Nanobody variants against a DUF6883 domain-containing protein

The surface this nanobody covers combines a largely hydrophobic stretch of strands, a helical patch of charged and aromatic side chains, and loops carrying polar residues, proline and phenylalanine. It belongs to a DUF6883 domain-containing protein from Cytophagales. All structures and outcomes here are computed predictions, untested by experiment.

Target sequence: MLRIDGKVIIESRKITEYLLIWKAESDKSAFLQRLGYSLDNWQELEADIRYIIAEGSAIYSRPAPFGGDLYQVKGTLRNFGVITVWLYLAEPTSWRFVTLFPQKS

Starting nanobody: EVQLLESGGGEVQPGGSLRLSCAASGFTFSRSLMSWYRQAPGKQREWVSVIDSAGRTKYAESVKGRFTISRDNAKNTLYLQMSSLRAEDTAVYYCVRLFDPWLLQFHESFGYWGQGTLVTVKP

The predicted pose of the binder on its target:
Amino acid sequence: MLRIDGKVIIESRKITEYLLIWKAESDKSAFLQRLGYSLDNWQELEADIRYIIAEGSAIYSRPAPFGGDLYQVKGTLRNFGVITVWLYLAEPTSWRFVTLFPQKS
Amino acid sequence: EVQLLESGGGEVQPGGSLRLSCAASGFTFSRSLMSWYRQAPGKQREWVSVIDSAGRTKYAESVKGRFTISRDNAKNTLYLQMSSLRAEDTAVYYCVRLFDPWLLQFHESFGYWGQGTLVTVKP
């Protein structure tokens, strides 16, 4: 298992304008709202995602378009299992949050 | 405020060509990741092409070799040159400032969208 070190990037727009905004397809917001996240406390969601990567183990997934590699890190949001997806770049070492999904058992 | 205004759509015969333009404002265009999406009647929106700030491009398999994305950073304008057009290319084409190309791997998008321009390829 690989634990993640180095720079961790979670763009605030990824939280406030993607995860927490309702979409007709591939919507994340209804799921996250049931867990108690909203635009009013979006910083809590960011912090909880950062905790997942800080405490989790990265599992390689595939090469990314335009360079880098995609990794998955399993964790929980408010006791609910999720899989977070991260872009790894080597030079300089960084991990950028891409998306998340409810975890399938 | 981000604004994206598409133009250049219209009717064209099969095998014909069109050039779409997208005038951009409200952000640093030269550092942006820009893309085209399309939506045919009754279908989900689909990704067409993307160009990054370094000019690297990628295309959906359905349009490779027929469509060319380009940008003019001095004019804050994104282009899509379409050639060898087919009936299945009929769609509303959207200019998108894409924040994350990696969501394409999950059939998702995140960005600011224009209003779209209609391209009709006559049967």

Numbering runs sequentially along each chain rather than by an antibody scheme. Every swap is in the binder, in its CDR3 loop unless stated otherwise. Each trial builds on the current lead, initially the starting nanobody.

Phe99 rests on target Arg13, and Phe110 on the helical Arg13, Lys14, Glu17 and Tyr18. Where does Phe99→Tyr + Phe110→His land relative to the current lead? It is predicted below it, with no reliable pose. Histidine may cover the helix poorly, though either swap could be responsible.

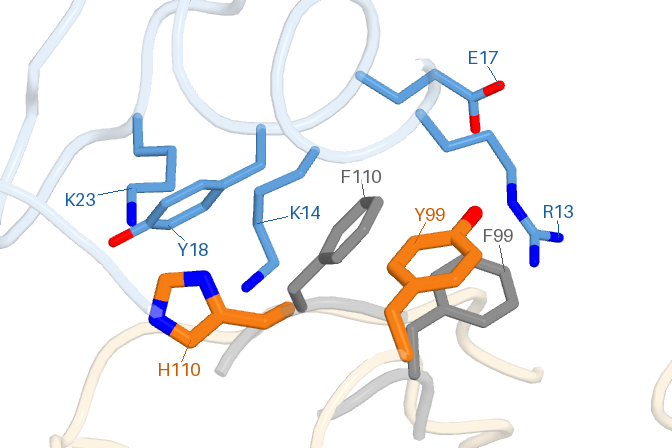
Phe99→Tyr + Phe110→His is overlaid on the lead's pose, with old side chains gray, new ones orange, and target Arg13, Lys14, Glu17 and Tyr18 blue. Throughout, dashed lines are the polar contacts of just the one model drawn; some don't hold up in repeat predictions, and the text doesn't count them.

Trp102 touches target Leu87, Arg96 and Val98 and hydrogen-bonds to the Pro65 backbone, while Phe110 covers the helix. Does Trp102→Phe + Phe110→Tyr improve binding? No, predicted binding is worse, and the placement is uncertain. Losing the indole's hydrogen bond or adding a hydroxyl against the helix might be the cost.

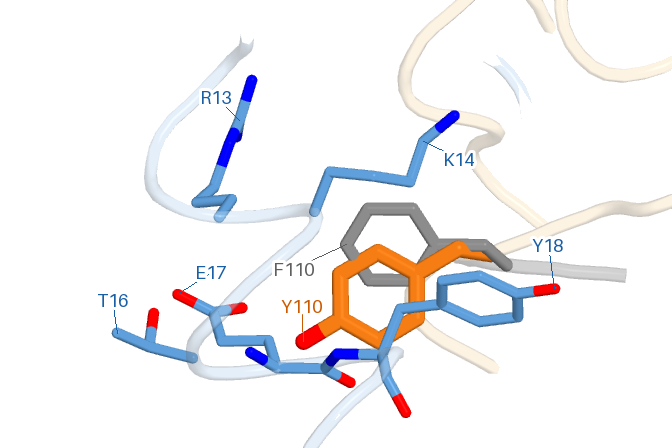
Phe110→Tyr is overlaid on the lead's pose near target Arg13, Lys14 and Tyr18.

Arg56, in CDR2, lies against target Phe66, and Phe110 against the helix. Is Arg56→Tyr + Phe110→Glu a better, worse or equivalent binder? It is modelled as worse, without a dependable pose. An acid near target Glu17 could be repelled.

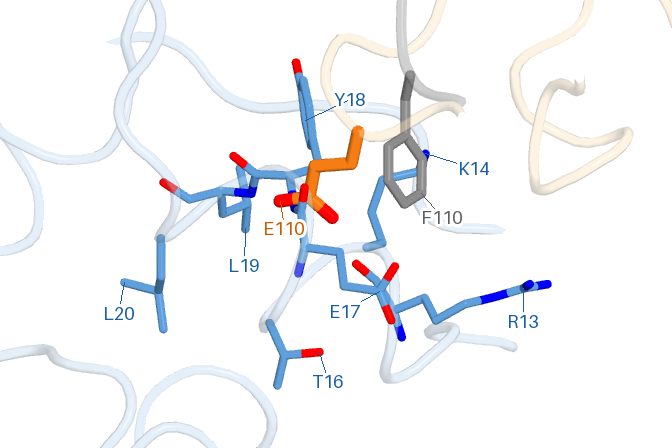
Phe110→Glu is overlaid on the lead's pose near target Lys14, Glu17 and Tyr18.

Arg56 touches target Phe66, whereas Arg97 has no steady target contact. Might Arg56→Glu + Arg97→Lys weaken binding? Yes, it is predicted to. No trustworthy pose emerges, so contacts cannot explain the loss.

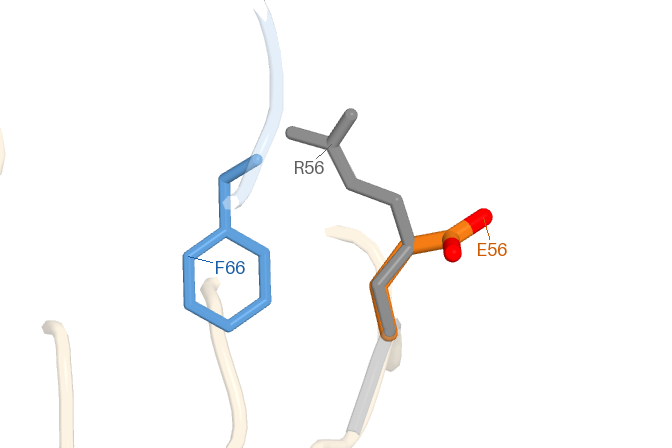
Arg56→Glu is overlaid on the lead's pose beside target Phe66.

Glu108 hydrogen-bonds to target Tyr18, touches Ser26 and forms salt bridges with Lys23 and Lys28, while Phe110 sits on the helix. Where does Glu108→Phe + Phe110→Asp land? It is computed to fall below the current lead, with its placement unresolved. Moving the acid from the lysines toward target Glu17 plausibly mismatches both sites.

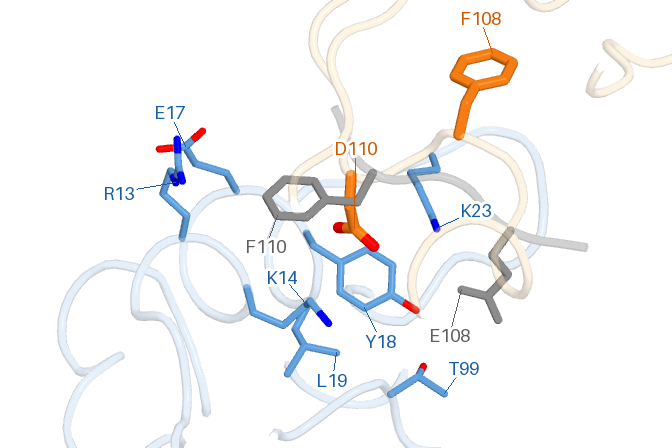
Glu108→Phe + Phe110→Asp is overlaid on the lead's pose near target Glu17, Tyr18 and Lys23.

Gln105 hydrogen-bonds to target Arg62 and touches Pro65, and Glu108 pairs with the target lysines. Does Gln105→Gly + Glu108→Phe bind better? No, it is predicted to bind worse, and its contacts are uncertain. Neither replacement can make the old polar side-chain interactions, which may explain the drop.

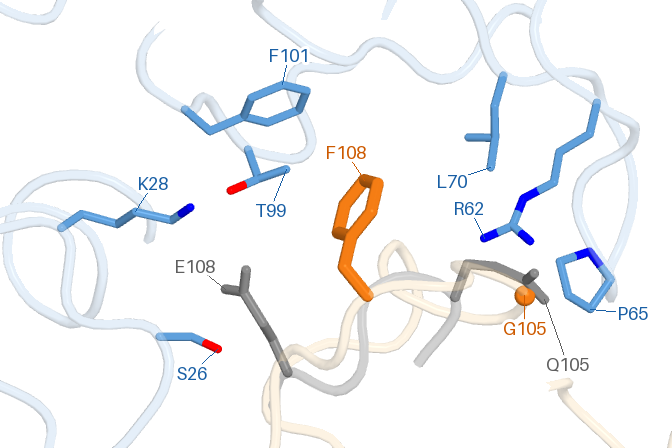
Gln105→Gly + Glu108→Phe appears with target Ser26, Lys28, Arg62 and Pro65.

With target Arg62 and the lysines again the old partners, is Gln105→Phe + Glu108→Pro better, worse or equivalent? The prediction is worse, with no settled pose. Proline removes the charge and restricts the backbone, so it could distort the loop.

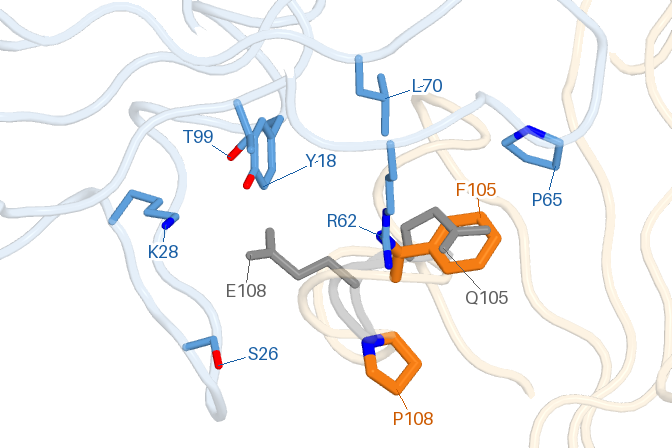
Gln105→Phe + Glu108→Pro appears with target Tyr18, Lys28, Arg62 and Pro65.

Leu103 nestles among target Tyr18, Val98 and Thr99, while Arg56 meets Phe66. Would Arg56→Leu + Leu103→Gly make a weaker binder? Yes, it is modelled as weaker and cannot be placed reliably. Glycine probably leaves a hydrophobic gap and loosens the loop.

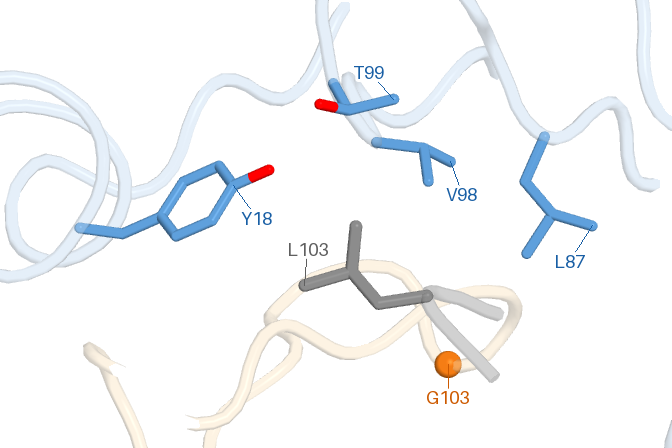
Leu103→Gly is overlaid on the lead's pose near target Tyr18, Val98 and Thr99.

Gln105 contacts target Arg62 and Pro65, and Tyr112 only grazes Glu17. Where does Gln105→Trp + Tyr112→Asn land? It is predicted far above the current lead and replaces it. Trp105 lies against target Arg62 and Pro65 and hydrogen-bonds to the Pro63 backbone, while Asn112 makes no lasting contact. Framework Gln39 and Arg45 now reach target Glu25, and binder Leu104 meets Pro65, though binder Asp100 packs less against Lys14. The indole, offering both a broad face and a hydrogen-bond donor, is a plausible contributor, but neither swap is tested alone.

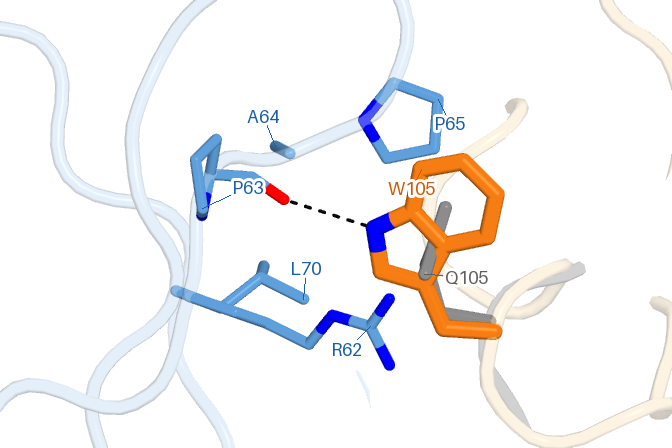
Gln105→Trp appears with target Arg62, Pro63, Ala64 and Pro65.

Phe99 touches target Arg13, and Glu108 now engages Tyr18, Ser26 and Lys28. Does Phe99→Asp + Glu108→Tyr improve binding? No, predicted binding is far worse, with no credible pose. Losing both an aromatic contact and a salt bridge may be the cause.

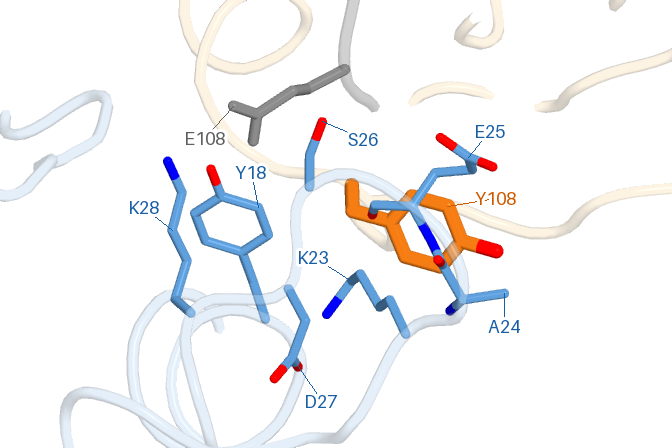
Glu108→Tyr is overlaid on the lead's pose near target Tyr18, Lys23, Ser26 and Lys28.

Val50, in CDR2, touches target Phe66, and Leu103 fits against Tyr18, Val98 and Thr99. Is Val50→Leu + Leu103→Phe better, worse or equivalent? It is computed to be far worse, and its position is uncertain. Both swaps stay hydrophobic but add bulk, suggesting that at least one site has little spare room.

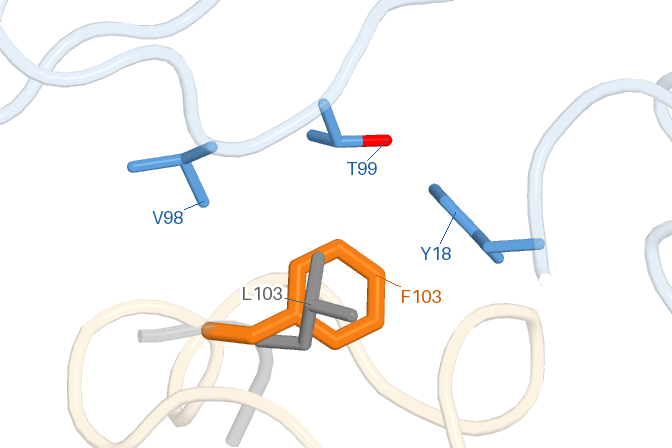
Leu103→Phe appears with target Tyr18, Val98 and Thr99.

Trp102 covers target Leu87, Arg96 and Val98, and Glu108 contacts Tyr18, Ser26 and Lys28. Might Trp102→Asn + Glu108→Asp weaken binding? No, it is predicted to strengthen it, and both swaps carry forward. Asn102 touches target Leu70, Leu87 and Val98. Asp108 keeps the Tyr18 hydrogen bond, lies against Tyr18 and Ser26, and pairs with Lys23 instead of Lys28. Binder Lys58 gains a hydrogen bond to the target Pro65 backbone, the binder Ser109 backbone bonds to Lys23, and Asp100 settles back against Lys14. The smaller side chains may let the loop seat better, though their shares cannot be separated.

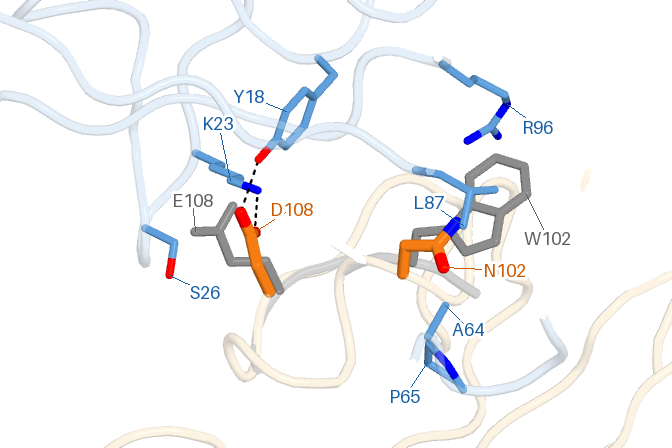
Trp102→Asn + Glu108→Asp appears with target Tyr18, Lys23, Ser26 and Leu87.

Trp105 spans target Arg62, Ala64 and Pro65 and bonds to the Pro63 backbone, while the Ser109 backbone bonds to Lys23. Where does Trp105→Phe + Ser109→Asp land? It is predicted below the current lead. Phe105 touches target Arg62, Pro65 and Leu70 but cannot donate the hydrogen bond. Asp109 keeps its backbone bond and adds a salt bridge to Lys23, which apparently does not make up for losing the indole.

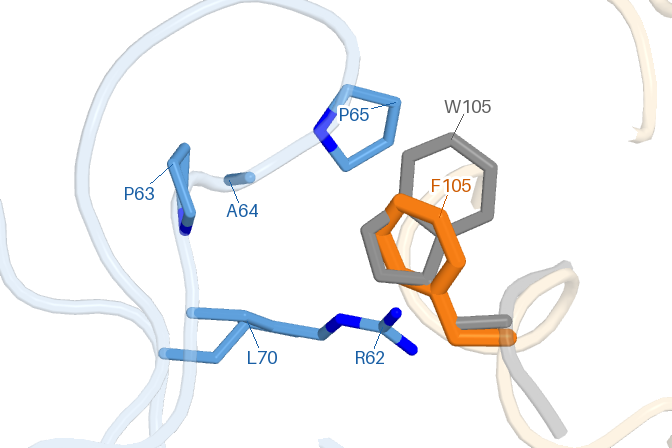
Trp105→Phe appears with target Arg62, Pro63, Pro65 and Leu70.

Arg56 leans on target Phe66, and Phe99 on Arg13. Does Arg56→Thr + Phe99→Trp bind better? No, modelled binding is worse. Trp99 still meets only Arg13, and Thr56 scarcely reaches Phe66, although binder Leu33 now touches that ring. Threonine may be too short to replace arginine's packing.

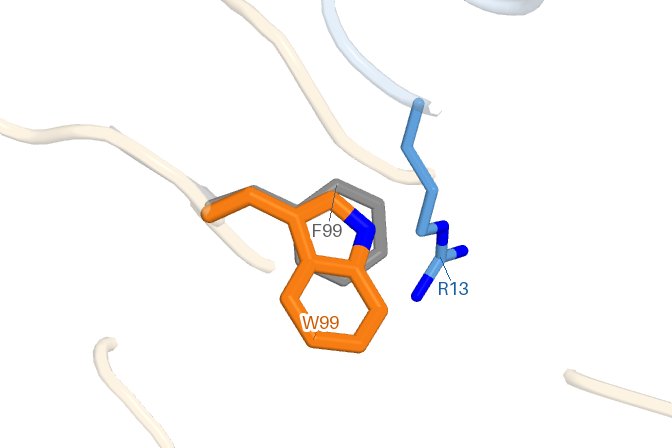
Phe99→Trp appears beside target Arg13.

Asn102 touches target Leu70, Leu87 and Val98, and the Ser109 backbone bonds to Lys23. Is Asn102→Tyr + Ser109→Gly better, worse or equivalent? It is predicted to be better and becomes the current lead. Tyr102 rests on target Leu87 and Val98, while Gly109 only brushes Lys23. Binder Pro101 and Leu104 gain contact with target Pro65, but Lys58 loses its hydrogen bond there, and Asp100 and Asp108 lose packing against Lys14 and Tyr18, respectively. A ring on the hydrophobic strands and a more flexible loop may help, but these mixed changes do not clearly explain the gain.

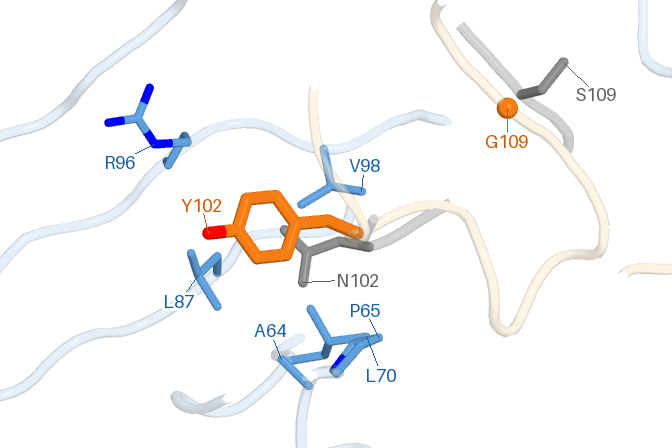
Asn102→Tyr + Ser109→Gly appears with target Pro65, Leu70, Leu87 and Val98.

Phe106 sits among target Leu70, Val85 and Phe101, and Asp108 bonds to Tyr18 and pairs with Lys23. Would Phe106→Tyr + Asp108→Asn make a weaker binder? Yes, it is predicted to be far weaker. Tyr106 shifts to target Thr99, and Asn108 touches only Ser26. Binder Trp105 loses its Pro63 bond while reaching Leu70, and Tyr102 reaches Ala64. A hydroxyl in a hydrophobic site, the missing charge, or both probably unseat the loop.

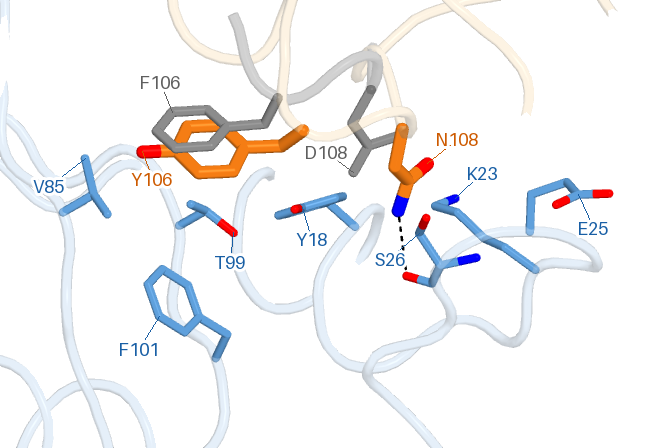
Phe106→Tyr + Asp108→Asn appears with target Tyr18, Lys23, Val85, Thr99 and Phe101.

The best design carries Trp102→Tyr + Gln105→Trp + Glu108→Asp + Ser109→Gly + Tyr112→Asn. It is predicted to bind far better than the start, with a confidently modelled interface.

Final nanobody: EVQLLESGGGEVQPGGSLRLSCAASGFTFSRSLMSWYRQAPGKQREWVSVIDSAGRTKYAESVKGRFTISRDNAKNTLYLQMSSLRAEDTAVYYCVRLFDPYLLWFHDGFGNWGQGTLVTVKP

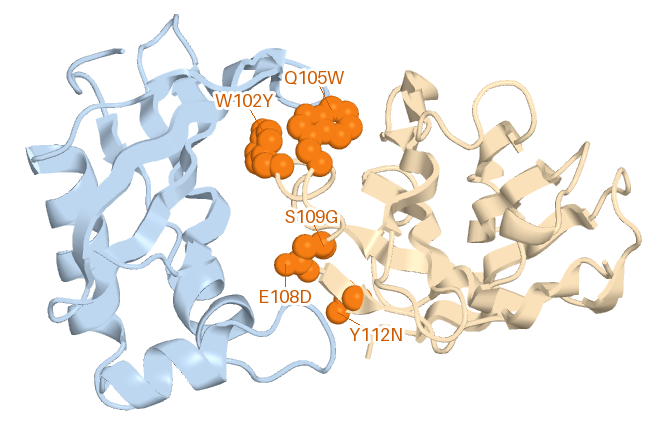
The final complex shows the target in pale blue, the binder in pale orange, and side chains that differ from the start as orange spheres.

The predictions favor an interface carried by CDR3, although paired swaps make each preference an inference. Binder position 105 suits tryptophan, which covers target Arg62 and Pro65 and bonds to the Pro63 backbone. Leu103 and Phe106 supply hydrophobic packing on the strands, and Phe99 and Phe110 cover the helix. Position 108 suits an acid, aspartate in the best design, facing target Tyr18 and Lys23. Position 102 is more tolerant, with tyrosine faring best alongside Gly109. In CDR2, Val50, Arg56 and Lys58 surround target Phe66.

The predictions disfavor variants that remove the charge at 108, put more polar side chains at 106 or 110, replace Leu103 with glycine or phenylalanine, or give up Arg56 or Phe99.